Researcher: A tyrosine sits amid proline, methionine and isoleucine side chains on a helix of our target, dUTPase. Facing it is an 80-residue minibinder with three helices.

The target is: MRMGLNLATLFDMQEALDNHIRRKQNIPADMDLVPYLVDALDVEIAELQNEVRYFKFWSADRNMRREAALMEYVDGLHFFLSLGLAFGIPREFEPVPHRYDHIRKQFRSLKRYVYVMEGPMQWYIAFNLFLGLGEFLGFSWPEIVRAYMEKNQVNHKRQEAGY

The starting binder is: MTEREERIRRIAERNAREFLRIYYADDRGEPIDLGPSILLLRGPIRDEEGRLVRFDPNDEEHRAILAEVLRIARERRLAQ

Modelled complex:
Amino acid sequence: MRMGLNLATLFDMQEALDNHIRRKQNIPADMDLVPYLVDALDVEIAELQNEVRYFKFWSADRNMRREAALMEYVDGLHFFLSLGLAFGIPREFEPVPHRYDHIRKQFRSLKRYVYVMEGPMQWYIAFNLFLGLGEFLGFSWPEIVRAYMEKNQVNHKRQEAGY
Amino acid sequence: MTEREERIRRIAERNAREFLRIYYADDRGEPIDLGPSILLLRGPIRDEEGRLVRFDPNDEEHRAILAEVLRIARERRLAQ
């Protein structure tokens, strides 16, 4: 069974949204957005971790807030796709998800590679870990794609309304 | 296979080997020597002579090398 392989489509959708944002925000064509995208991705991974809740030993409820976690995961996917475009990742790229046995190790490895991300090789490692994290959390690929498409549509509308 | 394609393949194989060595060492929890490695620069590529060259995502040859590196990395990870 093949991994859901709509990455080319997702890259195309993300490129259209990124171009829309650049036009509406008057971002200079030569402005390097990679550092800002990495910072945004770092924030989203932390917000996802906060909704997964496994480390909250002080709480009576350490269960994942699934709907909120899926939304943060999709926000992270948005920035991964933008970064992949910036790094020149081919449209036909086929990932190999990397999943550990422990949720803590999964997050620590992912966050480490996001923190140092400056090029396509760190992106490759981090993205495979990010997909492995999605498997760990029980998000199916169709579910992720559906949520991404809904969020992408909302983001286009926000740009038109004066975000 | 053209001479250009052979050159790109040789460069990609060298870069993939170095990348995977670091990747697997890190995965095992071993100390890794980053030196002037990929983690300090925007996607460095070793040229045919082994020199570190800054990756340019707008350079067609650099993109072709990256695509081949990614293909090799996938093949080796699936063989595990």

Modeller: The structures and binding effects here are all computed estimates, which experiments would have to confirm.

Researcher: The first mutant combines D26K, I38R and L66Q. Binder Asp26 forms a salt bridge with target Arg112 and a hydrogen bond with Tyr113, while binder Ile38 grazes target Gln122 and binder Leu66 rests on target Pro120. Gain, loss or no change?

Modeller: A large predicted loss, with no reliable bound arrangement. Lysine may repel target Arg112, and glutamine puts a polar group at a nonpolar contact, but no single change can be blamed.

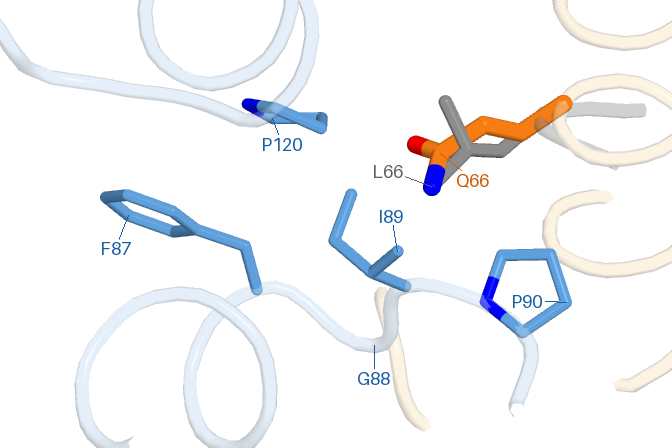
L66Q beside target Phe87, Gly88, Ile89, Pro90 and Pro120, with the old side chain gray, the new one orange and target residues blue. These views use one predicted model apiece and draw its polar contacts as dashes; some don't hold up in repeat predictions, and the text doesn't count them.

Researcher: Leu41, on the binder's second helix, only brushes target Glu118 and Gln122. Is L41A likely to strengthen binding?

Modeller: No, it is predicted to be neutral. Alanine brushes the same residues, so leucine's extra carbons seem to add little. The starting design stays.

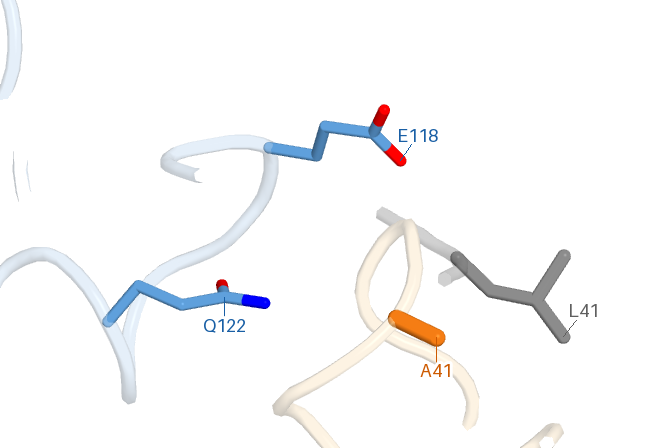
L41A near target Glu118 and Gln122.

Researcher: Binder Ile38 and Ala67 lightly touch target Gln122 and Pro90, respectively. Binder Arg77 lies against target Val96 and hydrogen-bonds to its backbone. Would I38M, A67Y and R77V together hurt the grip?

Modeller: Yes, modelled binding weakens greatly. Binder Met38 grazes target Val116, and the new tyrosine settles against Pro90. Valine keeps the Val96 contact, but its side chain cannot hydrogen-bond, and binder Pro57 leaves target Phe87. These losses may contribute, though the changes are not separated.

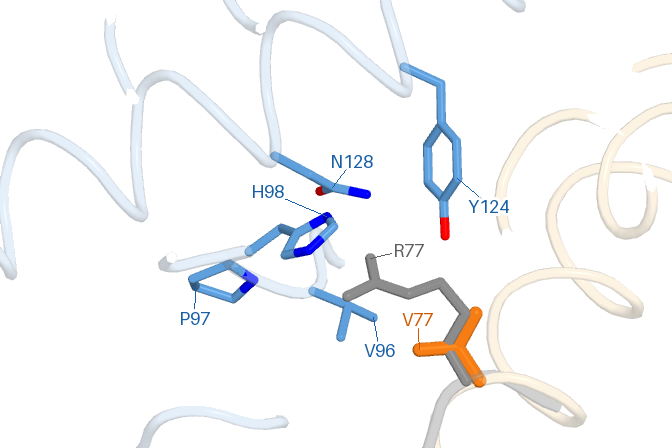
R77V with target Val96, Pro97, His98, Tyr124 and Asn128.

Researcher: Leu66, on the binder's third helix, sits against target Pro120. Is L66V alone likely to gain or lose affinity?

Modeller: It is expected to lose affinity. Valine still meets Pro120, and binder Phe55 picks up target Phe87, but binder Leu70 leaves target Pro90 and binder Arg77 loses its backbone hydrogen bond. The shorter side chain may alter how the helix sits.

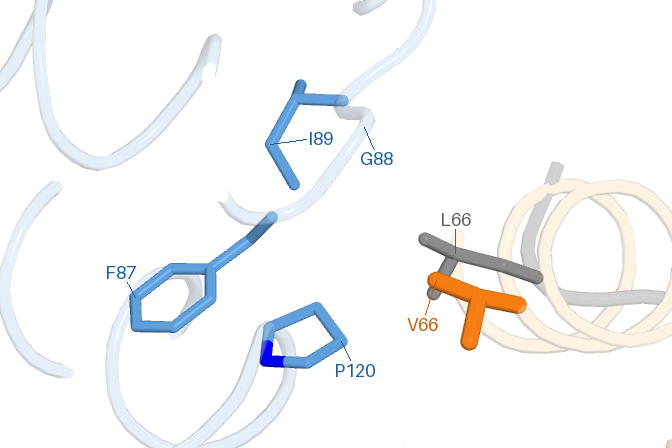
L66V beside target Phe87, Gly88, Ile89 and Pro120.

Researcher: Would L66W, replacing that same leucine on target Pro120, strengthen the grip?

Modeller: No, the predicted grip is far weaker, and no dependable complex emerges. Tryptophan is probably too bulky for a space that seems to suit leucine's size and shape.

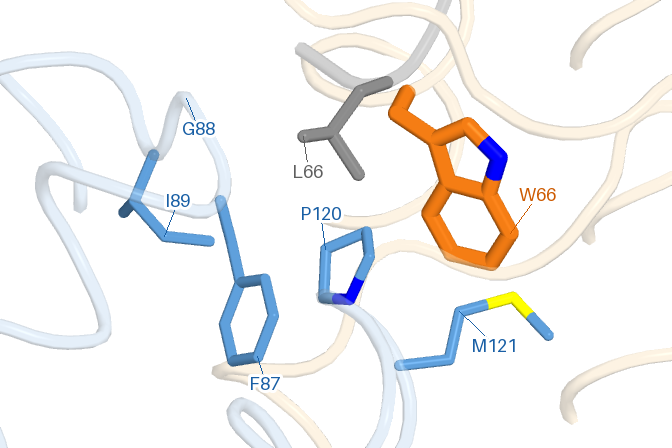
L66W laid onto the earlier design's pose, with target Phe87, Gly88, Ile89, Pro120 and Met121.

Researcher: Further along that helix, binder Ala73 lies against Tyr124, the target's central tyrosine. Gain, loss or no change from A73W?

Modeller: A large computed loss. The binder cannot be placed with confidence. Alanine probably lets the helix approach the tyrosine more closely than a big ring allows.

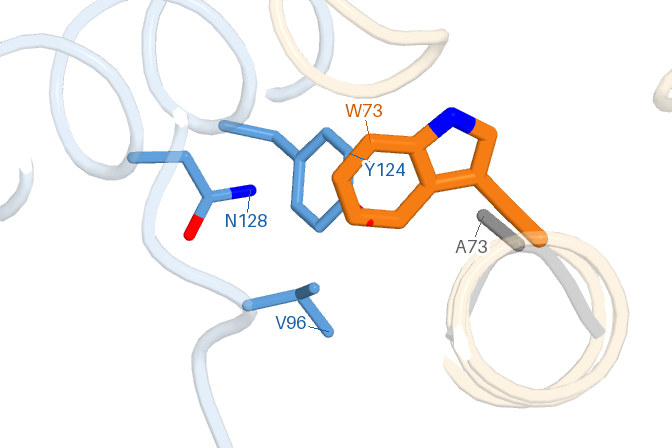
A73W overlaid on the earlier design's pose, near target Val96, Tyr124 and Asn128.

Researcher: Binder Phe19 contacts target Met121, Tyr124 and Ile125; binder Asp27 hydrogen-bonds to target Tyr100; and binder Leu70 nestles among target Pro90, Phe93 and Tyr124. Are F19W, D27Q and L70I together likely to strengthen binding?

Modeller: No, the prediction is neutral, so they are not kept. Tryptophan covers target Pro120, Met121 and Tyr124, glutamine bonds to target His98 instead, and isoleucine keeps leucine's partners. Binder Ile22 also reaches Met121. Similar contacts seem to replace those given up.

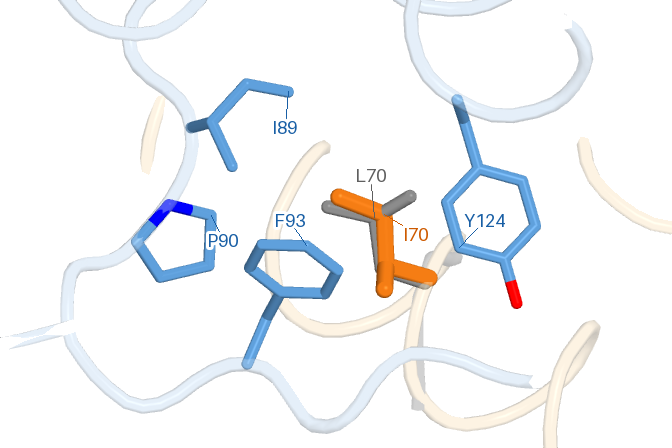
L70I among target Ile89, Pro90, Phe93 and Tyr124.

Researcher: Binder Arg42 leans on target Glu118, binder Leu70 occupies that nonpolar patch, and binder Arg77 holds the backbone of target Val96. Would R42Y, L70V and R77M together hurt the grip?

Modeller: Yes, severely in the prediction, leaving no trustworthy pose to inspect. Removing a positive charge near glutamate, shortening a nonpolar side chain and losing a hydrogen-bond donor could each contribute.

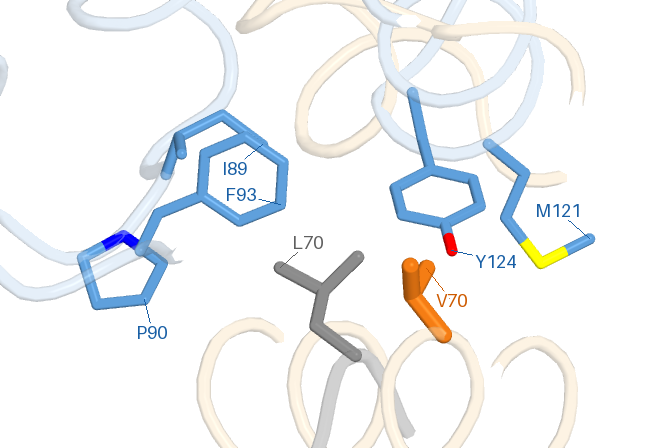
L70V laid onto the earlier design's pose, with target Ile89, Pro90, Phe93, Met121 and Tyr124.

Researcher: Leu39, on the binder's second helix, skims target Tyr113, Val116 and Gln122. Is L39S likely to gain or lose affinity?

Modeller: Likely neither; computed affinity holds. Serine makes no lasting target contact, which suggests those glancing touches are dispensable.

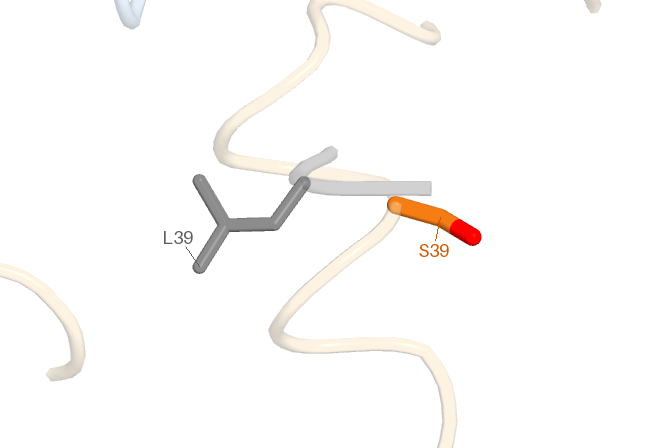
L39S with the old binder laid onto the new pose and no target residue close enough to draw.

Researcher: Arg74, on the binder's third helix, lies against target Glu94 and Val96 and forms a salt bridge with the glutamate. Would R74A strengthen the grip?

Modeller: No, predicted binding stays roughly where it is. Alanine only grazes those residues and target Tyr124, and binder Leu70 loses target Phe93. The salt bridge may be worth little because water competes for both charges. The starting design is still the best so far.

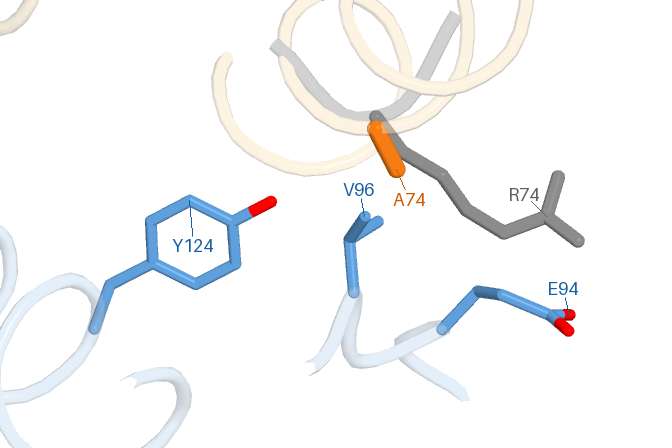
R74A near target Glu94, Val96 and Tyr124.

Researcher: Asp47 sits in a binder loop without a stable target contact. Gain, loss or no change from D47G?

Modeller: A predicted gain, making this the best design so far. Glycine has no stable contact either, but binder Arg77 gains a hydrogen bond to target Tyr124 while binder Ala73 eases off that ring. Glycine's backbone freedom may help the loop settle, though the contacts give no direct explanation.

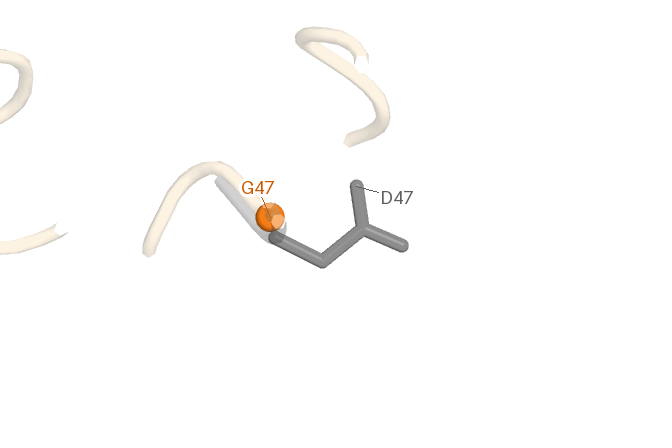
D47G, with no target residue near enough to show.

Researcher: On that background come E49D, R51K and V69I. Binder Glu49 and Arg51 are loop residues with no steady target partner, while third-helix Val69 touches target Met121. Are these likely to strengthen binding?

Modeller: Yes, the predictions say so, and all three carry forward. The loop positions still lack partners, and binder Ile69 keeps Met121. Its extra carbon may fit the methionine more snugly, but the gain belongs to the group.

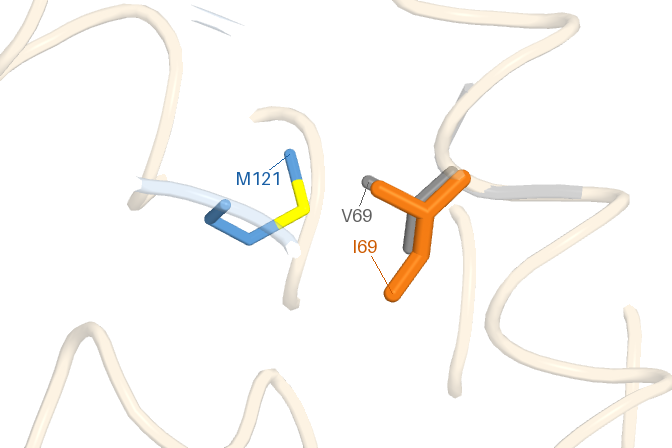
V69I beside target Met121.

Researcher: Binder Pro36, in the second helix, and loop residues Asn58 and Asp59 have no persistent target contacts. Would P36D, N58S and D59N together hurt the grip?

Modeller: No, binding is expected to hold steady. The replacements don't engage the target either, which may be why. They are not kept.

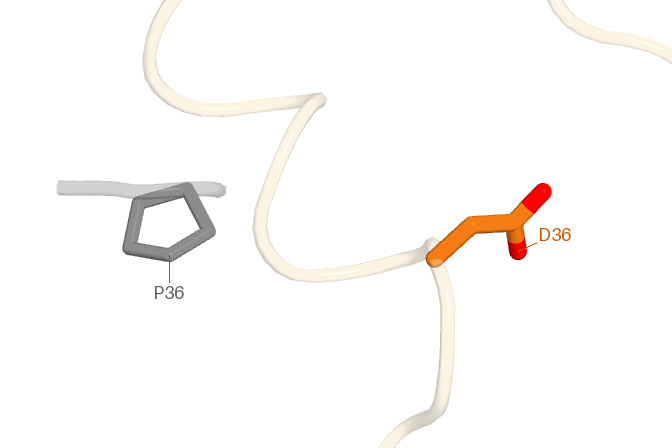
P36D with the old binder overlaid on the new pose and no target residue within drawing range.

Researcher: In the best design so far, binder Ile38, Leu39 and loop residue Pro44 have no steady hold on the target. Is a mutant with I38E, L39Y and P44Y likely to gain or lose affinity?

Modeller: It is predicted to lose affinity. None of the new residues makes a lasting contact. Binder Pro57 gains target Ala86, and binder Arg77 reaches target His98 and the Pro97 backbone, while binder Leu70 loses target Met121. These mixed shifts don't explain the decline.

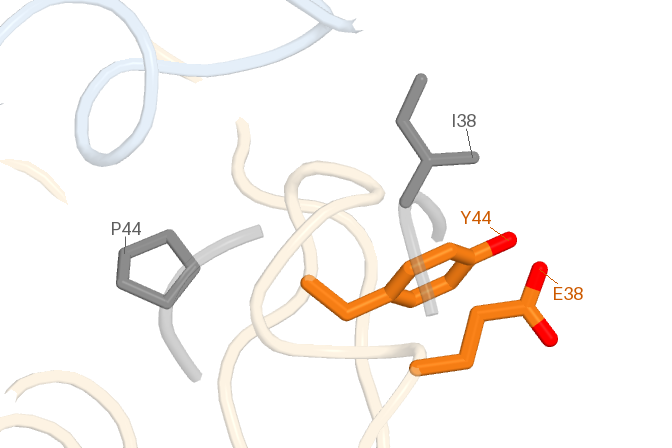
I38E and P44Y with the old binder laid onto the new pose and no target residue close enough to show.

Researcher: Binder Ala73 now only brushes target Tyr124. Would A73F strengthen the grip?

Modeller: No, the modelled grip weakens sharply. Phenylalanine meets target Met121 and Tyr124, and binder Pro57 gains target Ala86. However, target Val96 loses both its hydrogen bond from binder Arg77 and its contact with binder Leu78. The ring probably levers the helix end away, consistent with tryptophan's result here.

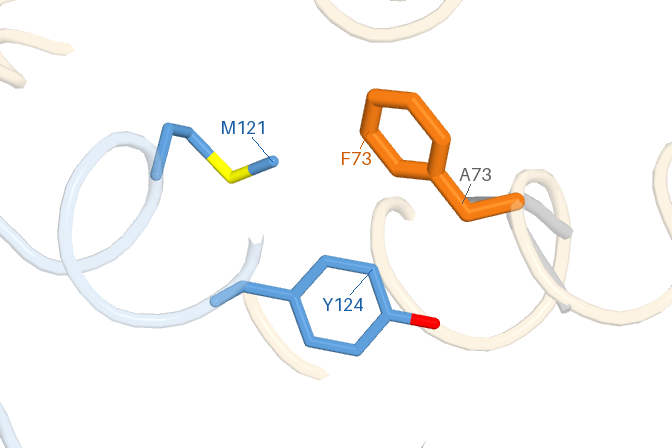
A73F beside target Met121 and Tyr124.

Researcher: Binder Leu39 still has no regular target partner. Gain, loss or no change from L39Y alone?

Modeller: A predicted loss. Tyrosine finds no steady partner either, so contacts don't account for it. Since serine is tolerated in the starting design, the ring's bulk may be the trouble, and it may contribute to the earlier mutant's loss with I38E and P44Y.

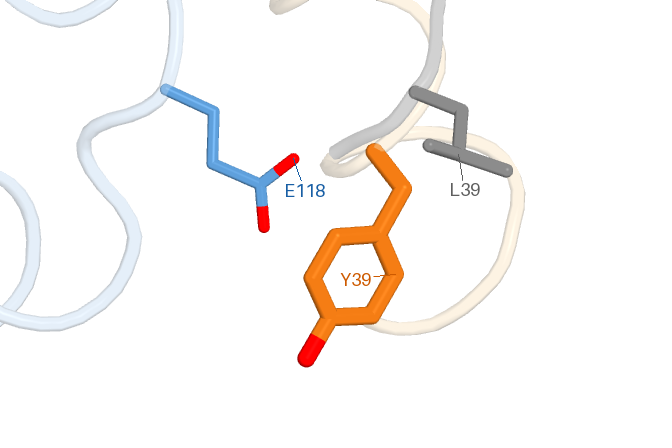
L39Y near target Glu118.

Researcher: Which design is best overall?

Modeller: The one carrying D47G, E49D, R51K and V69I. It is predicted to bind better than the start, with a confidently modelled interface.

Its sequence is: MTEREERIRRIAERNAREFLRIYYADDRGEPIDLGPSILLLRGPIRGEDGKLVRFDPNDEEHRAILAEILRIARERRLAQ

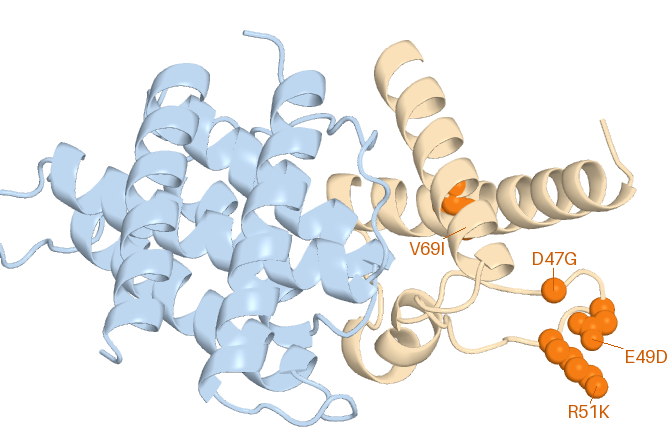
The whole final complex, with the target pale blue, the binder pale orange and side chains that differ from the start as orange spheres.

Researcher: What does this target want from a binder?

Modeller: The predictions favor a closely fitted nonpolar core. Binder Leu66 and Phe55 cover target Pro120, binder Ile69 meets target Met121, and binder Phe19 and Leu70 flank target Tyr124. An aromatic at binder position 19 and a leucine-sized side chain at 70 appear suitable, while 73 is best kept small.

Polar partners surround that core. Binder Asp26 pairs with target Arg112 and Tyr113, binder Tyr23 and Asp27 bond around target His98 and Tyr100, binder Arg42 pairs with target Glu118, and binder Arg77 bonds to the target's Val96 backbone. Their individual worth is unresolved, whereas the salt bridge from binder Arg74 looks optional.

Within the binder, the predictions also favor glycine at loop position 47, and Asp49, Lys51 and Ile69 as a set. They disfavor shrinking or greatly enlarging Leu66, large rings at 73 and tyrosine at 39.